# Shaping a minibinder for a Dysgonomonas N-acetylglutamate synthase

How can a small protein grip a surface that mixes charge with grease? This site, on a GNAT-family N-acetylglutamate synthase from Dysgonomonas, has a helical stretch bearing both acidic and aromatic side chains, with arginines and a partly aromatic loop nearby. A binder must cover the rings while leaving the charges access to partners or water. All structures and outcomes here are computed predictions, not experimental measurements.

Target sequence: MKVLKYNKTYKDQVLELLNLNTPEYFAPEERDDLIYYLNNFTDNYFVIEDEENTILLGCGGYNITDDLRTARISWDIIHPVAQRKGVGSLLTNYRLNEIIKISTVEIVSVRTSQLVYPFYERFGLELREVVPDFWAKGFDMYRLDCKVTDLRIKIK

Starting 65-residue minibinder: RNRVERKGSKDPDVDRFVFFEFMGGVILLRIFYKDGTWELLDPSDPRYQEFYDELSPEDIEELYR

Predicted structure:
């Protein structure tokens, strides 16, 4: 397994990853949100293929805020068959290793869900805010962040 | 914060609409119609401002808080 840069040939497969995680982890209306993201914000978006290069096991990226001080972890979606195979950790460590080299970035942040947020705590991010029904009815937003200097990452 | 929802609209086909901060400061609009469909608009859609004009000053404070 290795991390690859997203390009438009992956779009349908990324949307299928979302479909496979809907409605358990994502609301149906978030499909339009992902399409908007994929059309506009993929400068730092990545995918992981299986060993045979036949399916995507996961995807996710990061985006730097306009003031250049915060990196937001963006649109992490893991294939259900791969959720216990370390795909999320590989992708997160890869991105955090890139982010720590960006001299203007002071904070790493993520908006996620009540089901997923403990995963990000393992990297040093701390829960700061919960907003009920933010994504859709029944889909609460959990915002986690920390200083880059407080990250717990495996150096590559 | 960074999200407001209004039930109903001047458009009788609309059940509710939601403005929310998407990322990087972009505020998107999701419209839920009474027939169970929805759509997503960004500020470039001419209808976006019409829905924005239905927000109260309190709604705007909440959205940008």
């Amino acid at each position: 397994m290795k991390v690859l840069k997203y390009n438009k040939t992956y779009k349908d497969q990324v949307l299928e990853l979302l479909n496979l995680n809907t409605p358990e982890y994502f609301a149906p209306e978030e499909r339009d949100d992902l399409i908007y993201y994929l059309n506009n914000f993929t400068d730092n978006y990545f995918v992981i293929e299986d060993e045979e290069n036949t399916i995507l096991l996961g995807c996710g990226g990061y985006n730097i805020t306009d003031d250049l001080r915060t990196a937001r972890i963006s649109w992490d979606i893991i294939h259900p068959v791969a959720q216990r195979k370390g795909v999320g950790s590989l992708l997160t460590n890869y991105r955090l290793n890139e982010i720590i080299k960006i001299s203007t970035v002071e904070i790493v942040s993520v908006r996620t869900s009540q089901l997923v947020y403990p995963f990000y705590e393992r990297f040093g991010l701390e829960l700061r805010e919960v907003v009920p029904d933010f994504w859709a009815k029944g889909f609460d937003m959990y915002r986690l962040d920390c200083k880059v200097t407080d990250l717990r990452i495996k150096i590559k | 914060r960074n999200r407001v929802e209004r039930k109903g609209s001047k458009d009788p086909d609309v059940d509710r609409f939601v403005f929310f901060e998407f990322m990087g400061g972009v505020i998107l609009l999701r419209i839920f119609y009474k027939d169970g469909t929805w759509e997503l608009l960004d500020p470039s859609d001419p209808r976006y401002q019409e829905f924005y004009d239905e927000l109260s000053p309190e709604d705007i404070e909440e959205l940008y808080r």

Each variant is built on the running best and compared with it.

## 1. L40→Y

What happens when the binder's fourth strand takes L40→Y? The variant ranks far worse. Leucine rests against target D32, whereas the tyrosine variant cannot be placed reliably. The larger, rigid ring may not fit beside the target helix.

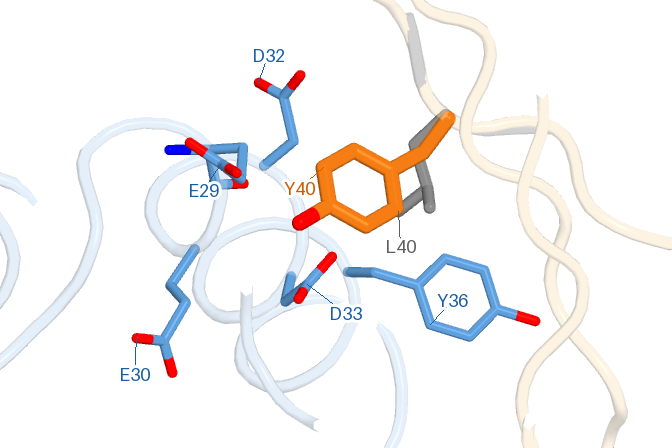
L40→Y overlaid on the earlier pose near target D32, D33 and Y36, with the old side chain gray, the new one orange and target residues blue. Each close-up shows one of several predicted models, with close polar atoms joined by dashes; the description keeps to bonds found in a majority of the models.

## 2. M23→Q

How does M23→Q, on the binder's second strand, fare? Predicted affinity increases greatly, and this becomes the running best. Methionine touches target Y37, F41 and N63, while glutamine keeps only the aromatic contacts. An amide may suit a partly exposed position better, but the contacts alone do not explain the gain.

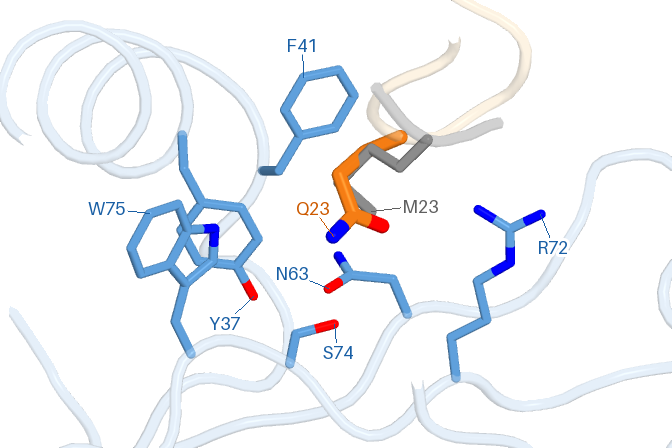
M23→Q with target Y37, F41 and N63.

## 3. N2→Q

Does N2→Q, in the binder's opening loop, make a difference? The modelled interaction gets weaker, so N2 stays. Either amide only grazes target F134. Binder Q23 even gains a hydrogen bond to target S74, leaving the decline unexplained.

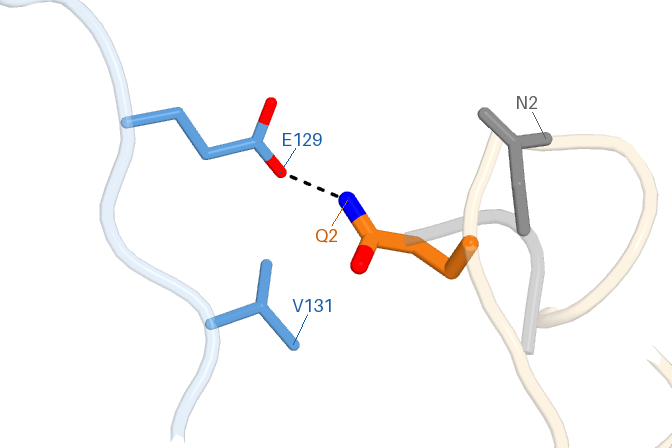
N2→Q with target E129 and V131.

## 4. E21→D, F22→I and R30→S

What comes of combining E21→D, F22→I and R30→S? The calculation strongly disfavors the set and finds no dependable binding arrangement. In the running best, E21 forms salt bridges with target R72 and R111, F22 nestles among target D33, Y36, Y37 and F41, and third-strand R30 pairs with target D33. All three side chains shrink, and the blame cannot be divided.

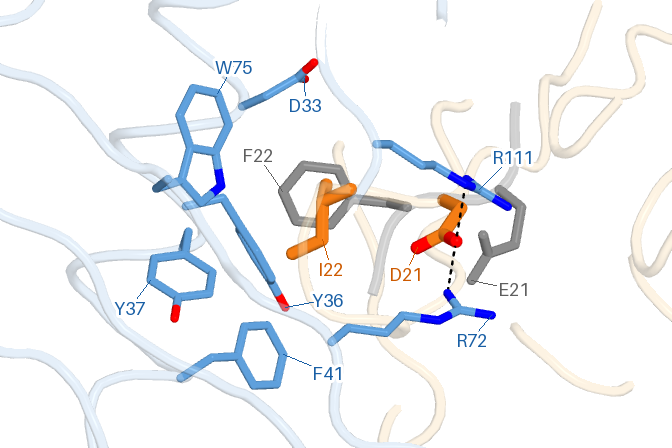
F22→I and E21→D with target Y36, Y37, F41, R72 and R111.

## 5. R3→L, F22→V and V26→M

And R3→L with F22→V and V26→M? This variant ranks far worse, with its placement uncertain. First-strand R3 normally lies against target F134 and hydrogen-bonds to its backbone, which a leucine side chain cannot do. Valine removes the ring at 22, and methionine enlarges a residue that only brushes target Y36 and F41. Any of these could contribute.

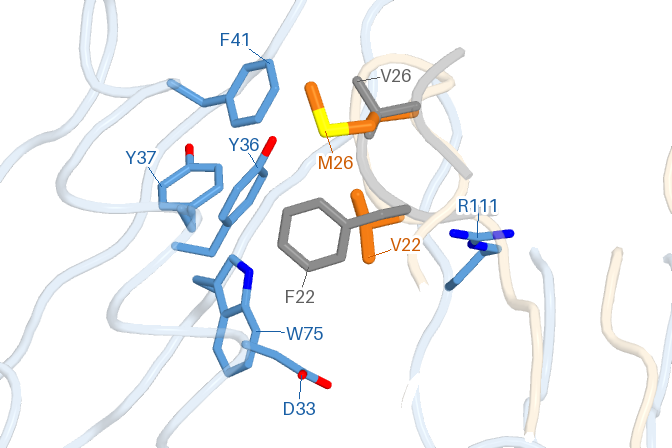
F22→V and V26→M overlaid on the earlier pose near target Y36, Y37 and F41.

## 6. L28→I

What does L28→I do on the binder's third strand? Predicted affinity decreases sharply. Leucine leans on target Y36, but its isomer yields no trustworthy complex. Isoleucine branches nearer the backbone, so shape seems to matter here beyond greasiness.

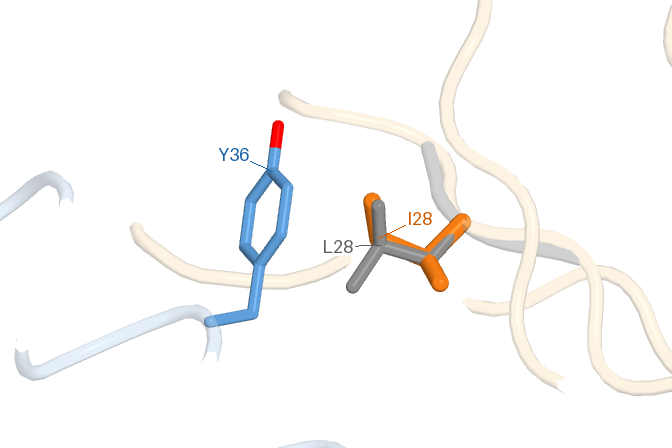
L28→I overlaid on the earlier pose beside target Y36.

## 7. F22→Y, L28→M and E39→R

How do F22→Y, L28→M and E39→R work together? The modelled interaction gets much weaker, and no convincing arrangement emerges. F22 and L28 both meet target Y36, so an added hydroxyl or a longer chain could disturb that fit. Fourth-strand E39, whose charge is reversed, has only marginal contact with target D32. No single cause is isolated.

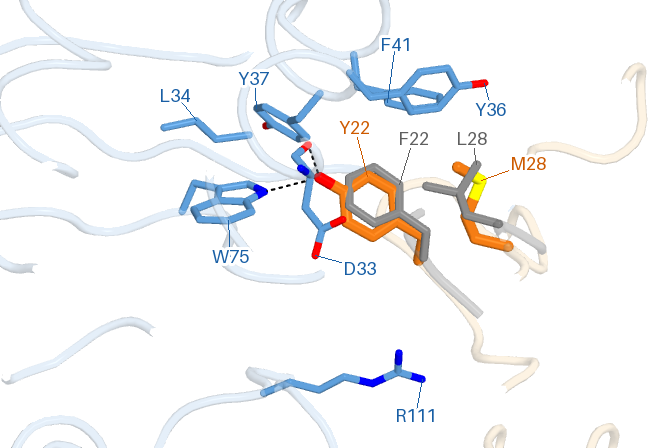
F22→Y and L28→M with target D33, Y36, Y37 and F41.

## 8. L28→Y

Where does L28→Y leave the design? It ranks far worse. A ring might in principle stack on target Y36, where leucine sits, but the model cannot settle on a complex. Together with the isoleucine result, this suggests a space closely matched to leucine.

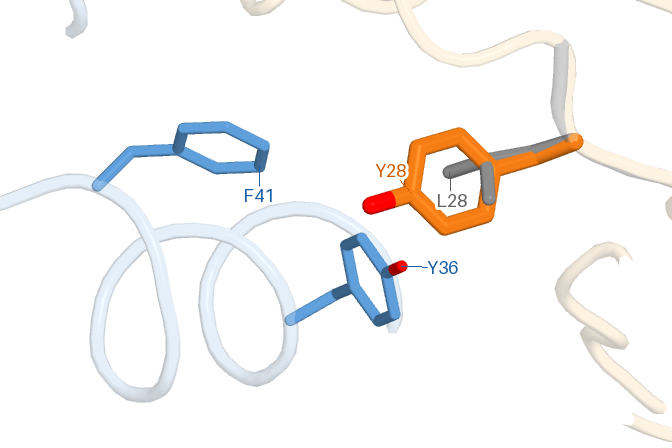
L28→Y overlaid on the earlier pose near target Y36 and F41.

## 9. L40→Y

What does L40→Y do now that the binder carries Q23? It is again strongly disfavored by the calculation. Leucine's contact with target D32 gives way to an uncertain placement, so the apparent mismatch holds in both backgrounds.

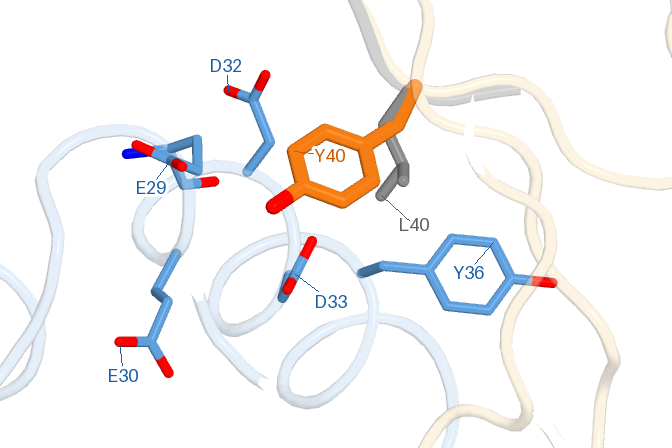
L40→Y overlaid on the earlier pose near target E29, D32 and D33.

## 10. R30→F

How is the binder's R30→F received? Predicted affinity decreases steeply, and the binder has no well-defined position. Arginine lies along target E29 and forms a salt bridge with target D33. Phenylalanine offers bulk without charge, probably a poor cover for these acids.

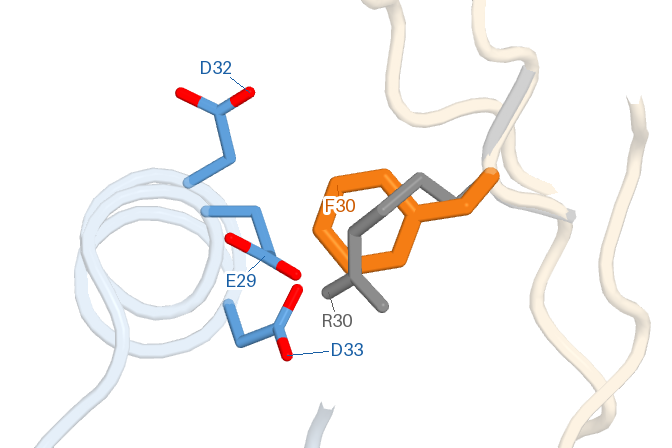
R30→F overlaid on the earlier pose near target E29, D32 and D33.

## 11. R30→I

What about the aliphatic alternative, R30→I? It too ranks far worse, without a reliable complex. Isoleucine generally suits a strand, but it cannot reproduce arginine's salt bridge to target D33. Two different nonpolar replacements now point to a need for charge here.

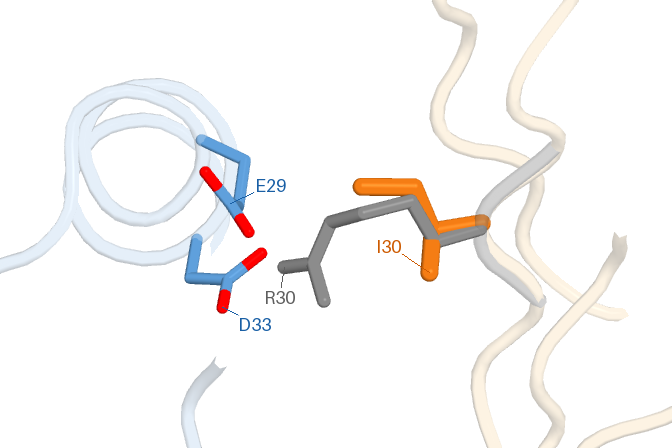
R30→I overlaid on the earlier pose near target E29 and D33.

## 12. D42→V

What follows from D42→V, in the loop after the binder's fourth strand? The modelled interaction gets far weaker, and the docking is left in doubt. Aspartate touches target Y36 and hydrogen-bonds to it. Valine has no side-chain acceptor, so losing that bond is a plausible cause.

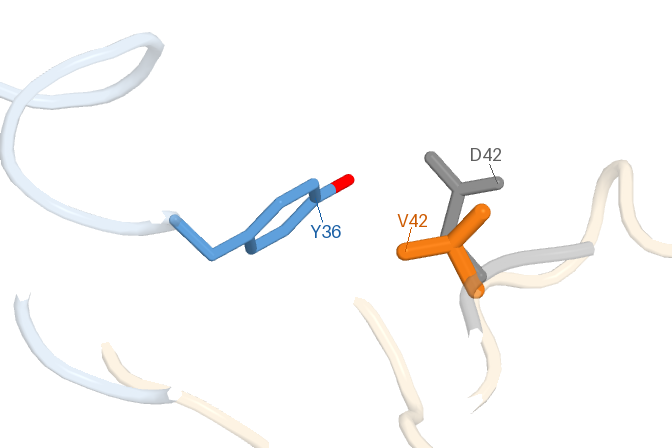
D42→V beside target Y36.

## 13. R1→L, E21→D and L40→K

What is the joint effect of R1→L, E21→D and L40→K? The calculation strongly disfavors them and cannot place the binder with confidence. R1 only skims target E129, V131 and F134, while aspartate shortens the side chain that reaches target R72 and R111. Lysine might seem a natural partner for target D32, which L40 touches, but its own effect cannot be separated out.

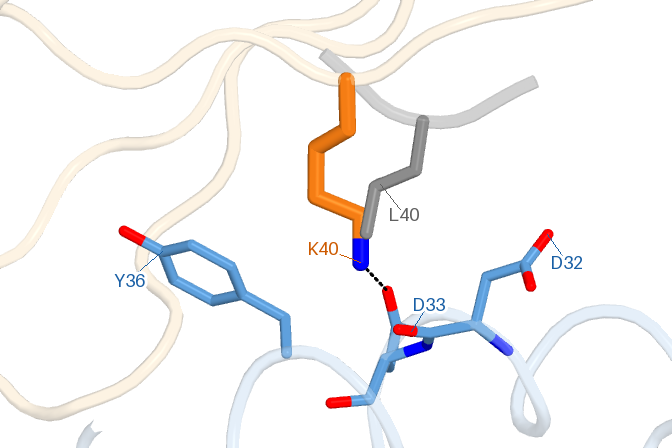
L40→K with target D32, D33 and Y36.

## 14. G24→P, F32→Y and S56→T

How does the binder respond to G24→P, F32→Y and S56→T? Predicted affinity increases, and all three enter the running best. Glycine hardly reaches target D66, whereas proline sits against target T65 and R72 and may stiffen its loop. On the third strand, tyrosine keeps phenylalanine's contact with target E29 and adds a hydrogen bond to it. Binder V26 also settles against target F41. Loop residue 56 has no lasting target contact in either form, so proline and tyrosine are the likelier contributors, though neither is tested alone.

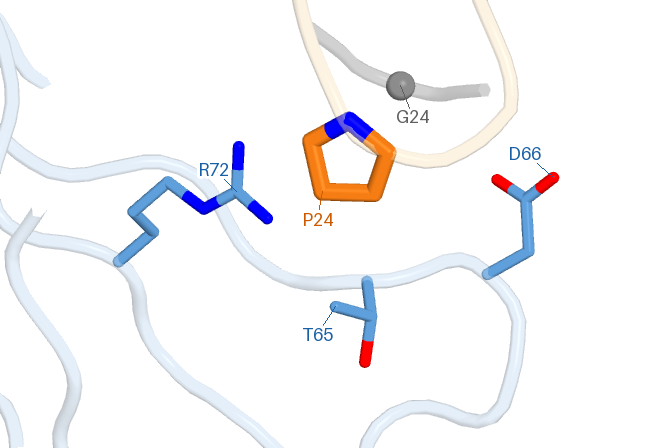
G24→P with target T65, D66 and R72.

## 15. F22→H, R30→K and L40→A

What results from F22→H, R30→K and L40→A? The variant ranks far worse. Histidine keeps phenylalanine's neighbors and hydrogen-bonds to the backbone of target D33. Lysine keeps the D33 salt bridge and bonds to the backbone of target E29. Alanine, however, scarcely reaches target D32, where leucine covers both D32 and D33. Hydrogen bonds from binder W38 to target D32 and binder D42 to target Y36 also vanish. These losses may outweigh the new bonds, though no mutation can be singled out.

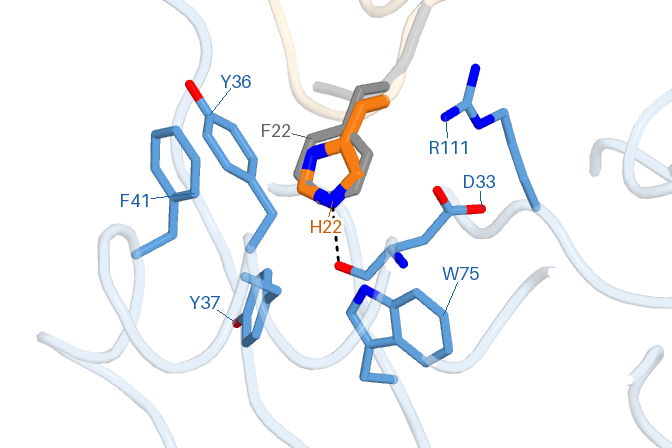
F22→H with target D33, Y36, Y37 and F41.

## 16. L40→M

What does L40→M do on its own? The modelled interaction gets much weaker. Methionine meets target Y36 in place of D32 and D33, and binder D42 loses its hydrogen bond to that tyrosine. The longer chain may intrude on its neighbor's contact, again suggesting that leucine's shape matters.

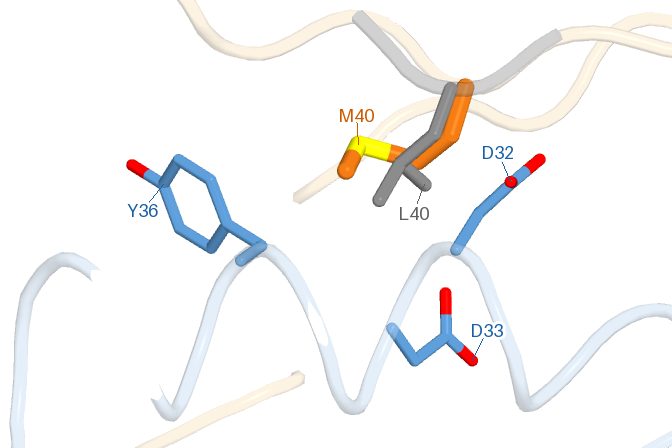
L40→M with target D32, D33 and Y36.

## 17. E21→M

How does E21→M play out on the binder's second strand? It is favored by the calculation and joins the running best. The salt bridges to target R72 and R111 disappear, while the backbone hydrogen bond to R111 remains. Binder R3 gains contact with target D133, and binder Q23 loses touch with target Y37. The salt bridges may not repay the cost of stripping water from glutamate, although the contacts do not establish this.

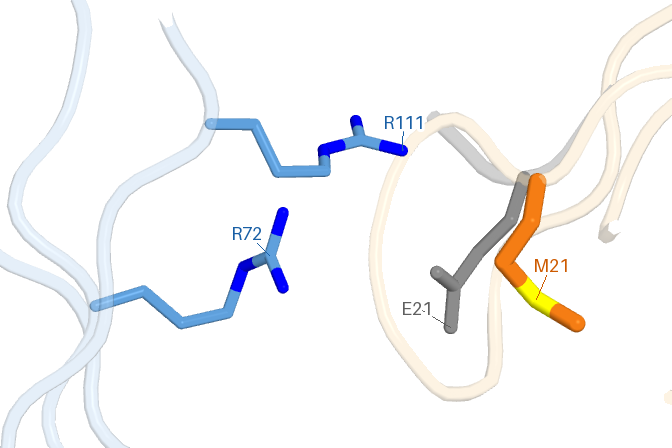
E21→M with target R72 and R111.

## 18. F22→L, Q23→D and E39→D

Where do F22→L, Q23→D and E39→D lead? Predicted affinity decreases. Leucine keeps target Y36 and the backbone bond to target R111 but loses target D33, Y37 and F41. Aspartate at 23 trades contact with F41 for a salt bridge to target R72, and residue 39 loses its faint contact with target D32. Reduced coverage of the aromatic patch is a plausible explanation for the combined result.

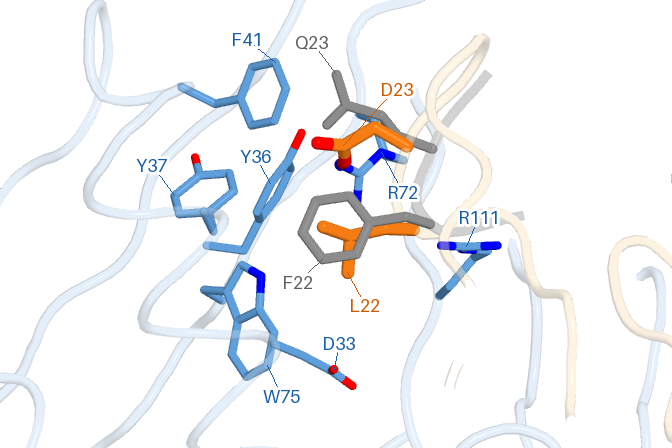
F22→L and Q23→D with target Y36, Y37, F41 and R72.

## 19. R3→Y, L28→K and W38→K

What happens with R3→Y, L28→K and W38→K? The design ranks far worse, and no credible complex forms. R3 normally hydrogen-bonds to the backbone of target D133 and F134, and L28 rests on target Y36. Fourth-strand W38 covers target P28 and E29 and bonds to target D32. The added lysines could complement nearby acids, but three established contact positions change at once, so the cause stays open.

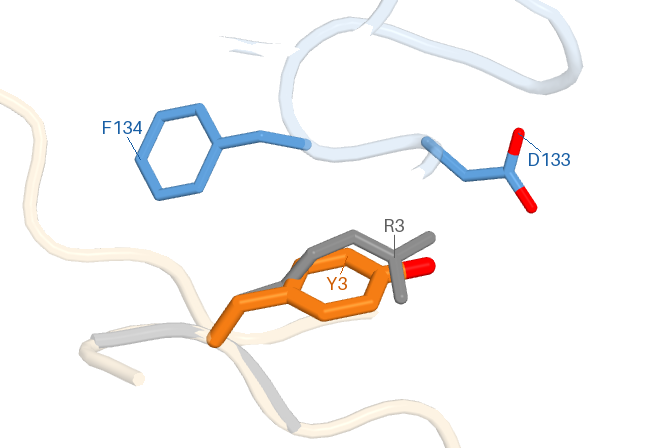
R3→Y overlaid on the earlier pose near target D133 and F134.

## What does this target want from a binder?

The overall best is variant 17, carrying E21→M, M23→Q, G24→P, F32→Y and S56→T. It ranks far better than the start and has a confidently predicted interface.

Final sequence: RNRVERKGSKDPDVDRFVFFMFQPGVILLRIYYKDGTWELLDPSDPRYQEFYDELTPEDIEELYR

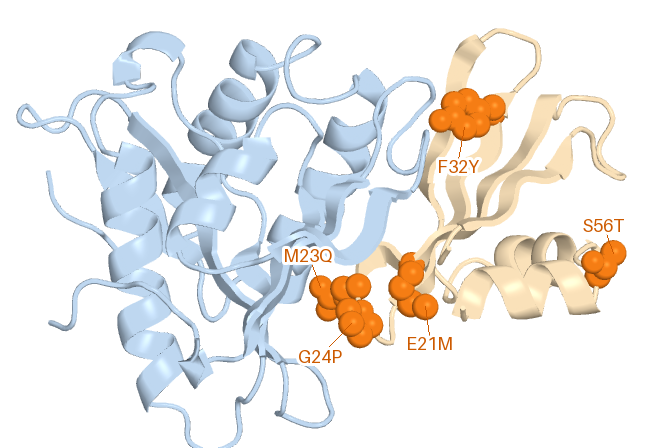
The whole final complex, with the target pale blue, the binder pale orange and side chains that differ from the start as orange spheres.

At the target's aromatic patch of Y36, Y37 and F41, the predictions favor binder leucine at 28, glutamine at 23 and a hydrogen-bond acceptor such as aspartate at 42. They also retain phenylalanine at 22, though its replacements are tested only in combinations.

Along the target's acidic stretch, they favor arginine at 30 to pair with D33 and leucine at 40 to cover D32 and D33. Binder W38 and Y32 add rings that also hydrogen-bond, to target D32 and E29 respectively.

Near the target's arginines, methionine is favored over glutamate at 21, with the backbones of binder 21 and 22 bonding to target R111. Binder P24 adds contact with target T65 and R72, while binder R3 holds the target's D133 and F134 loop.

The predictions argue against nonpolar replacements at 30 and 42, and against reshaping the leucines at 28 and 40, even conservatively. A close fit appears to count for more here than pairing every available charge.